# Side-chain changes in a minibinder against a Halolamina proteasome beta subunit

The target is a proteasome beta subunit from the archaeon Halolamina, possibly a single domain of it. The site is an acidic patch of strands and loops, addressed by a helical minibinder of 76 residues.

Target sequence: MPTVVAFETDGGAVVAADRLVVADGTVSSKHAERIADFGECGGAAVSDSDQFRRELDGKRRAYETDHGEIPAIEPFTRMATEVASDVGTDAAVAARDESGEALVRAVYADGSVIEDSPVALGTGAELAFGRLENGVPADLDEAAAFARDLIEGVGGRDTRTGDEADVWTLPDE

Starting design: PPSAEESARARRIHDLFIAAIKKLIRELRADPSRKDEYGRRLLEAVEAVEGVPFTLQQRAKIQRGLRRFARLAAEN

Here is the predicted structure of the unmutated complex.
Amino acid sequence: MPTVVAFETDGGAVVAADRLVVADGTVSSKHAERIADFGECGGAAVSDSDQFRRELDGKRRAYETDHGEIPAIEPFTRMATEVASDVGTDAAVAARDESGEALVRAVYADGSVIEDSPVALGTGAELAFGRLENGVPADLDEAAAFARDLIEGVGGRDTRTGDEADVWTLPDE
Amino acid sequence: PPSAEESARARRIHDLFIAAIKKLIRELRADPSRKDEYGRRLLEAVEAVEGVPFTLQQRAKIQRGLRRFARLAAEN
Repeated sequence: MPTVVAFETDGGAVVAADRLVVADGTVSSKHAERIADFGECGGAAVSDSDQFRRELDGKRRAYETDHGEIPAIEPFTRMATEVASDVGTDAAVAARDESGEALVRAVYADGSVIEDSPVALGTGAELAFGRLENGVPADLDEAAAFARDLIEGVGGRDTRTGDEADVWTLPDE
Repeated sequence: PPSAEESARARRIHDLFIAAIKKLIRELRADPSRKDEYGRRLLEAVEAVEGVPFTLQQRAKIQRGLRRFARLAAEN
């Protein structure tokens, strides 16, 4: 049960996750890649991240073929919710709305969606929220560094969260 | 502190105001030559919500929209 955080800033959206996989109380990987980076949209699942990424990528590509455009936040969230339910995971996703603003959503295996920012998922979520509720940097580059420090800090205090982080940003247009 | 009724009204006004800001941003991106007109409409919208007891989270989202408009207007 890793840690995933996502949040909106003045300059865009940030998604960050640790790299640790723990199965049955034992570390099985320290180099998991949870981030699904599709360029103009993306996200991170707390579990089964390879399957989540592959299925979401398939739906995203089909949408782009059918509509001739990158999915905006509403259709992308619907795709992500379907994949999250199929895979049995929770995830944070980001995409832009029609104004070009990068937004985040939490999608859950039970089909529910939360549109609030910030988002924290996984075993370190409570610790992560404690840091996030005090505010995040407005500048996107500073926010990315903050997110990295946040995940690494959770990893020092939650044995199921790794002490290394991946960070992805989606700038506003 | 605002009542539950005042808070519900503020949420409704907040959502409409955010939609108005985003609409002006879309229009500015589509036709930057009219940025002064869009700026006047934005100021009118700001004046229309004066005194509304927005929460800190609501104010932060409003500020993001206002700063984004200002940045786009300065770039064009």

At the outset, binder helix 1 presents Lys22, Ile25, Arg26 and Arg29 to the target segment from Asp97 to Glu101. Helix 3 presents Arg64, Arg67 and Arg68, which between them reach that segment, the target's Glu8 to Asp10, and its terminal Asp172 and Glu173.

All structures and binding outcomes here are computed predictions, unsupported by any affinity measurement. Each trial modifies the best design so far, called the reference, and is compared with it.

## Trial 1: R64K

With R64K, predicted affinity is much higher. On helix 3, Arg64 forms salt bridges with target Glu8, Glu101 and Asp172 and hydrogen bonds to the backbone of Thr9 and Ala102. Lysine keeps the Glu101, Asp172 and Thr9 interactions and still rests against target Asp10. Elsewhere, binder Arg29 loses its bridge to target Glu173, and binder Arg68 its packing against Asp172. The smaller cation may fit this acidic cluster better, although the contacts alone do not explain the gain. R64K is carried forward.

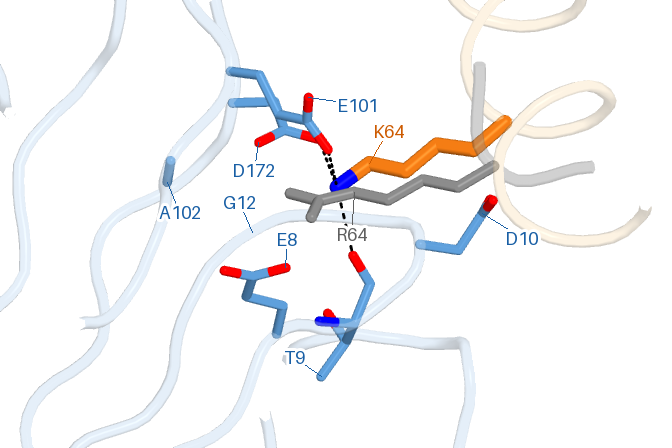
R64K near target Glu8, Thr9, Asp10, Glu101 and Asp172, with the old side chain gray, the new one orange and target residues blue. Dashes in these pictures mark polar contacts in a single prediction; only those that persist from model to model count as bonds in the text.

## Trial 2: R26I

The R26I variant scores above the reference. Both side chains lie against target Glu98 and Ser99 from helix 1, and the arginine makes no salt bridge there. Isoleucine plausibly supplies the same packing with less flexibility to lose on binding. The reference now carries R64K and R26I.

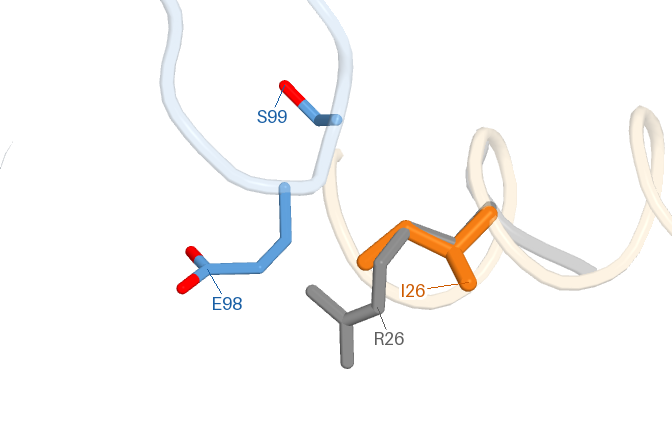
R26I beside target Glu98 and Ser99.

## Trial 3: R68Y

R68Y is predicted to be very harmful. Arg68, on helix 3, hydrogen bonds to both the side chain and backbone of target Ser99 and leans on Glu101. Tyrosine reaches the target backbone at Ser99, Gly100 and Glu173, but gives up the serine side-chain bond and the positive charge. Those losses appear to outweigh the new contacts, and Arg68 stays.

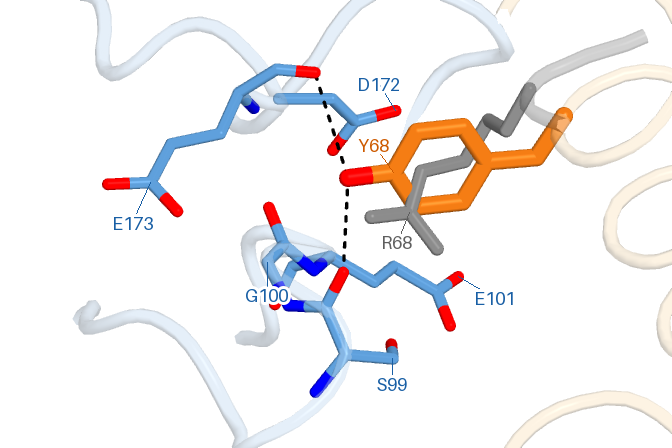
R68Y with target Ser99, Gly100, Glu101, Asp172 and Glu173.

## Trial 4: K22E

Predicted affinity is much lower with K22E. From helix 1, Lys22 pairs with target Asp97 and Glu101. Glutamate still touches target Ser99, but places a negative charge beside those carboxylates, probably turning attraction into repulsion. A salt bridge between binder Lys61 and target Glu8 also disappears. The change is rejected.

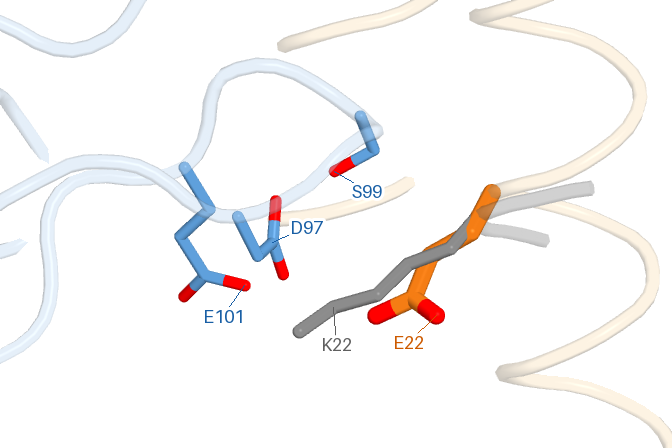
K22E facing target Asp97, Ser99 and Glu101.

## Trial 5: R68L

The R68L variant is far inferior by the score. A leucine side chain cannot reproduce arginine's hydrogen bonds to target Ser99, and only grazes Ser99 and Glu173. Together with R68Y, this suggests that the position needs a long, positively charged donor. Arg68 is retained.

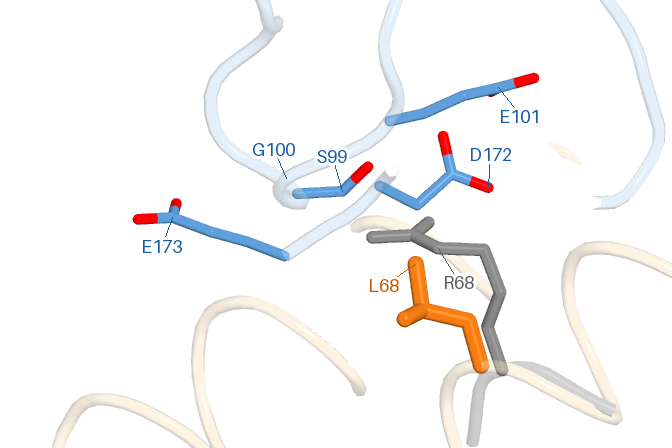
R68L amid target Ser99 to Glu101, Asp172 and Glu173.

## Trial 6: K22L

K22L scores far below the reference and is set aside. The variant cannot be placed reliably on the target, so its contacts are unknown. Leucine has no charge with which to pair with target Asp97 and Glu101, a likely source of the penalty.

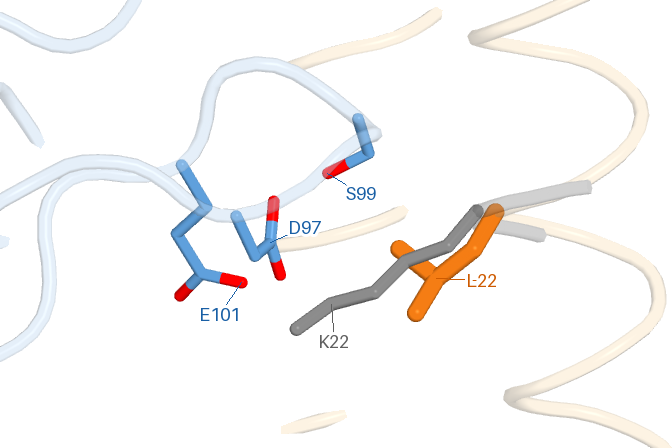
K22L shown with target Asp97, Ser99 and Glu101.

## Trial 7: K22A

With K22A, predicted affinity is again much lower, and the binding geometry is uncertain. Alanine removes both the charge that engages target Asp97 and Glu101 and most of the chain that meets Ser99. Since a small side chain also fails, leucine's shape is unlikely to be the whole problem. The reference stands.

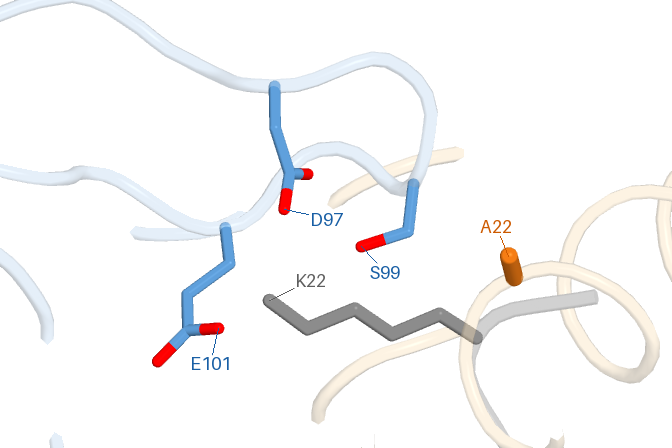
The K22A variant laid onto the reference pose, with target Asp97, Ser99 and Glu101.

## Trial 8: K22N

K22N is predicted to be harmful, though less so than the preceding changes at this position. Asparagine preserves contact with target Ser99 but not the salt bridges. A neutral polar amide may be better tolerated beside target Asp97 and Glu101 than an acid or a hydrocarbon. Lys22 is kept.

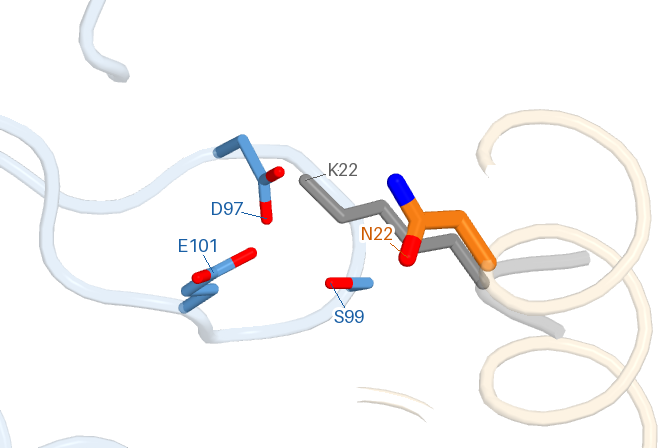
K22N next to target Asp97, Ser99 and Glu101.

## Trial 9: R67Y

By the score, R67Y is greatly inferior. Arg67 on helix 3 forms a salt bridge with target Asp10, whereas tyrosine finds no lasting partner. Binder Lys61 also loses its bridge to target Glu8, so the cost probably reflects weaker charge pairing along this stretch. The change is dropped.

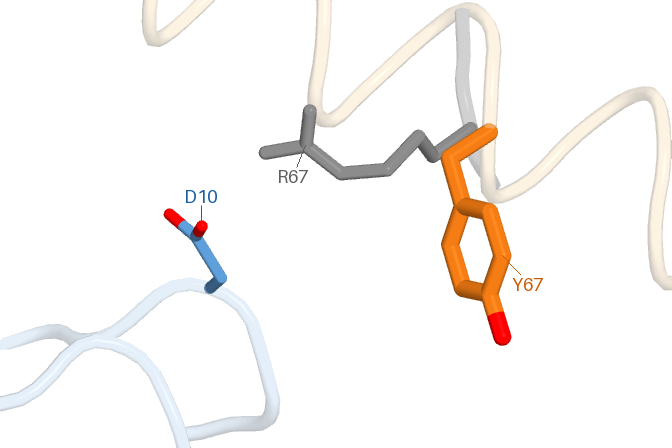
R67Y and target Asp10.

## Trial 10: R29P

R29P leaves predicted affinity far lower. The hydrogen bond from Arg29 to the backbone of target Ser99 vanishes, and the binder shifts, separating its Ile25 from target Ser99 and its Arg71 from target Glu173. Proline lacks a backbone amide hydrogen and may distort helix 1, so the damage could extend beyond the missing side chain. Arg29 remains.

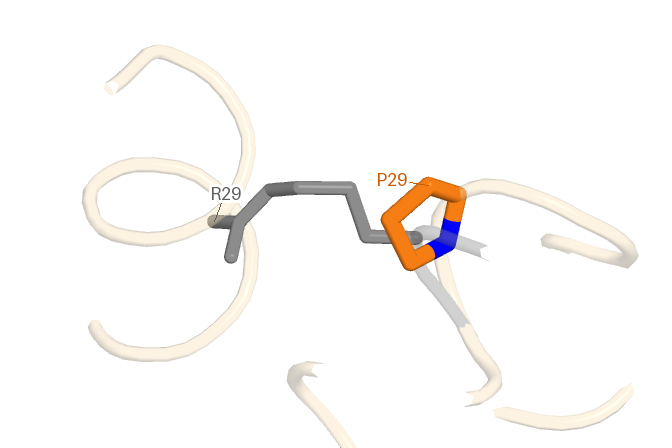
R29P, with the old binder laid onto the new pose and no target residue near enough to draw.

## Trial 11: I25E, I26V and R71E

Together, I25E, I26V and R71E score far below the reference. On helix 1, Glu25 only brushes target Ser99, and Val26 loses isoleucine's packing against target Glu98 and Ser99. On helix 3, Glu71 lacks arginine's hydrogen bond to the backbone of target Glu173. Binder Arg29 also releases Ser99, and new contacts, including a bridge from binder Arg11 to target Asp116, do not compensate. Poorer packing and added negative charge are both plausible causes, but cannot be separated. None of the changes is kept.

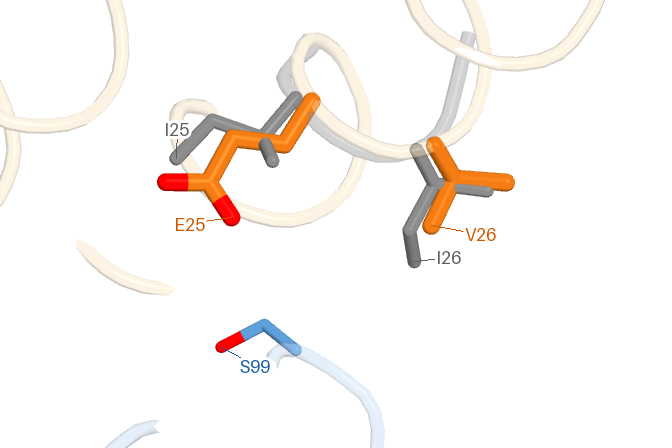
I26V and I25E near target Ser99, with the old binder laid onto the new pose.

## Trial 12: K64S

K64S is predicted to be strongly harmful. Serine hydrogen bonds to target Asp10 but forfeits lysine's salt bridges to target Glu101 and Asp172 and its bond to the Thr9 backbone. A short, neutral side chain seems unable to serve this cluster, and Lys64 stays.

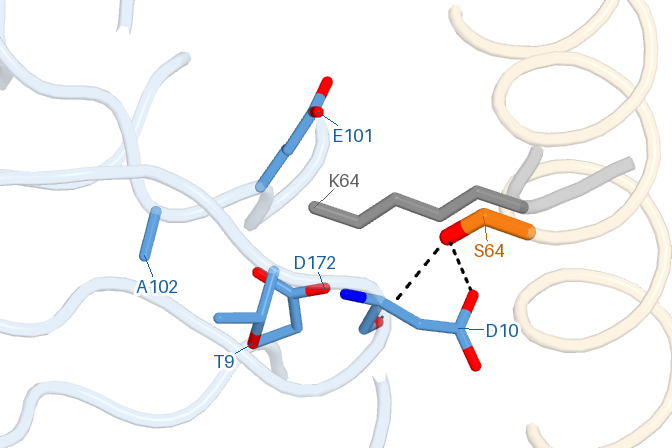
K64S among target Thr9, Asp10, Glu101, Ala102 and Asp172.

## Trial 13: I26R, A60L and K64R

The combination of I26R, A60L and K64R is far inferior by the score. Arg26 gains a salt bridge to target Glu98, Arg64 recovers its starting contacts, and binder Arg29 and Arg68 both engage target Glu173. Position 60 on helix 3 has no persistent target contact as either residue. The added interactions do not explain the result, but it agrees with trials 1 and 2, whose changes are undone here. The effect of A60L is unresolved, and the reference is unchanged.

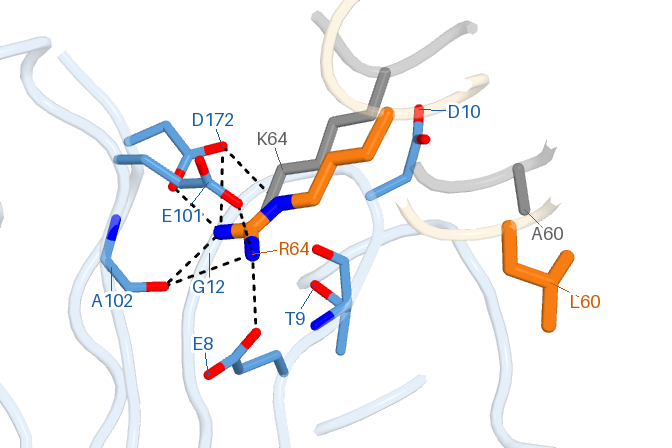
K64R and A60L, with target residues including Glu8, Thr9, Asp10, Glu101 and Asp172.

## Trial 14: K22E, I26S and R67K

Predicted affinity is much lower with K22E, I26S and R67K, and no dependable bound arrangement emerges. K22E, very unfavorable alone, could account for this. Serine may also offer less packing to target Glu98 and Ser99, while lysine retains the charge suited to target Asp10, but neither change can be judged separately. All are discarded.

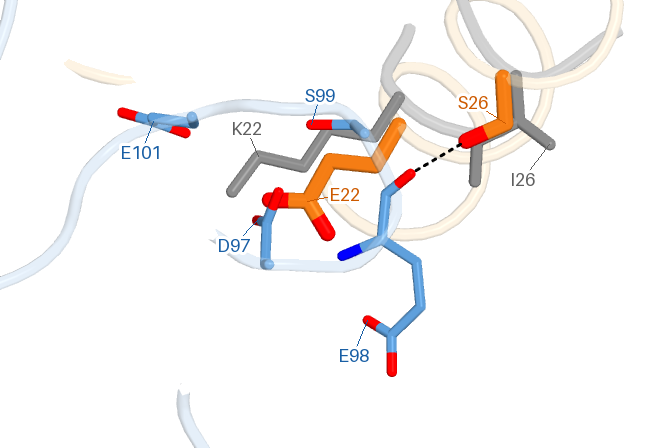
K22E and I26S with target Asp97, Glu98, Ser99 and Glu101.

## Trial 15: K64E

The K64E variant scores far below the reference. Lysine's salt bridges give way to a carboxylate close to target Asp10, Glu101 and Asp172, and binder Lys61 parts from target Glu8. As with K22E, repulsion probably compounds the loss of attraction. Lys64 is retained.

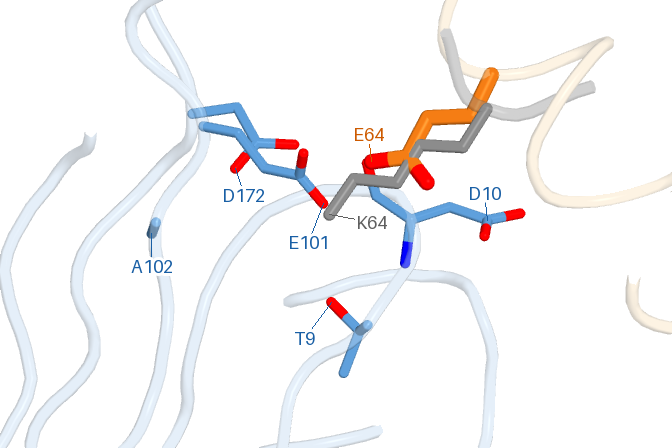
K64E near target Thr9, Asp10, Glu101, Ala102 and Asp172.

## Trial 16: R71K

R71K is predicted to be harmless, scoring about level with the reference. Arg71 hydrogen bonds to the backbone of target Glu173, while lysine makes no consistent contact. That bond therefore seems dispensable, at least when the positive charge remains. With no clear gain, the reference keeps Arg71.

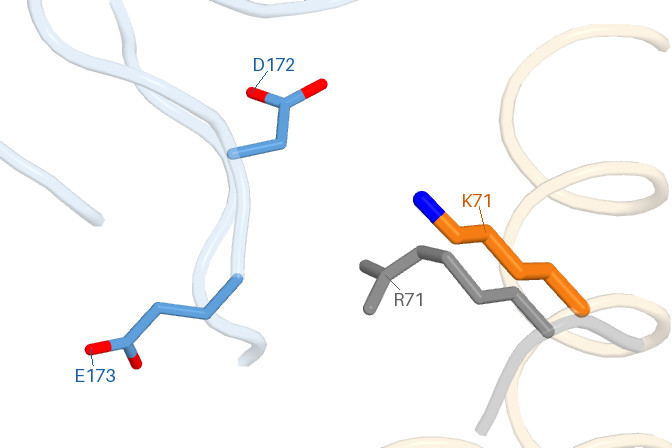
R71K beside target Asp172 and Glu173.

## Trial 17: K23E, V46A and L72F

Jointly, K23E, V46A and L72F are predicted to be helpful. On helix 3, Phe72 lies against target Glu173, which Leu72 does not steadily reach, and binder Arg29 regains its salt bridge to that residue. Positions 23 on helix 1 and 46 on helix 2 have no stable target contact before or after. The aromatic ring may extend the interface, but the other changes could act through the binder's fold, so none earns sole credit. All three are carried forward.

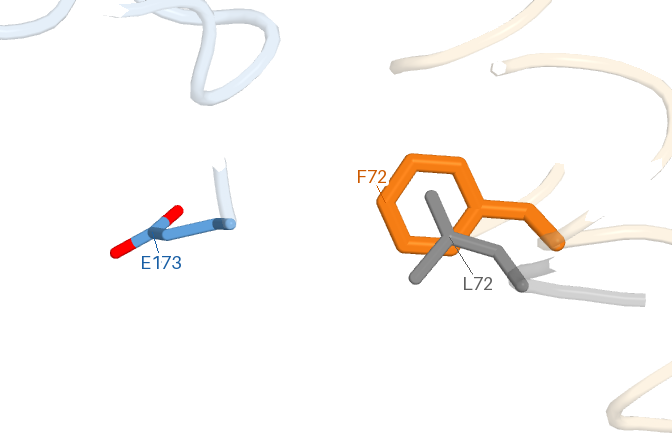
L72F next to target Glu173.

## The design with K23E, R26I, V46A, R64K and L72F

The variant from trial 17 is the best overall. Its predicted affinity is far higher than that of the starting design, and its interface is modelled with confidence.

Final sequence: PPSAEESARARRIHDLFIAAIKELIIELRADPSRKDEYGRRLLEAAEAVEGVPFTLQQRAKIQKGLRRFARFAAEN

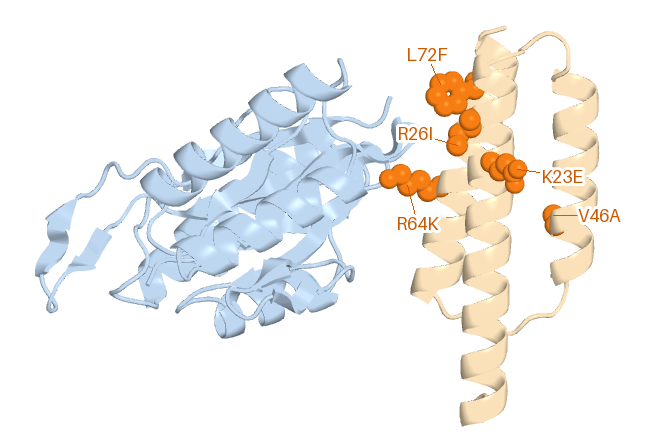
The whole final complex, with the target pale blue, the binder pale orange and side chains that differ from the start as orange spheres.

## What the predictions favor

The predictions favor well-placed positive side chains against this acidic site. On the binder, Lys22 pairs with target Asp97 and Glu101, Lys64 with target Glu101 and Asp172, and Arg67 with target Asp10, while Arg68 hydrogen bonds to target Ser99. Charge alone is insufficient, since lysine scores far above arginine at position 64. Binder Lys61 also bridges to target Glu8 and Glu101, though it is never varied.

Around the target's Glu98 and Ser99, the favored binder packs with Ile26 and Ile25, the latter not tested alone, and bonds to the backbone through Arg29. Position 71 accepts lysine or arginine, and Phe72 is favored in company with Glu23 and Ala46.

The predictions argue against acidic or neutral replacements at binder positions 22 and 64, tyrosine at 67 or 68, leucine at 68 and proline at 29. They also caution against choosing a design simply because it makes more contacts.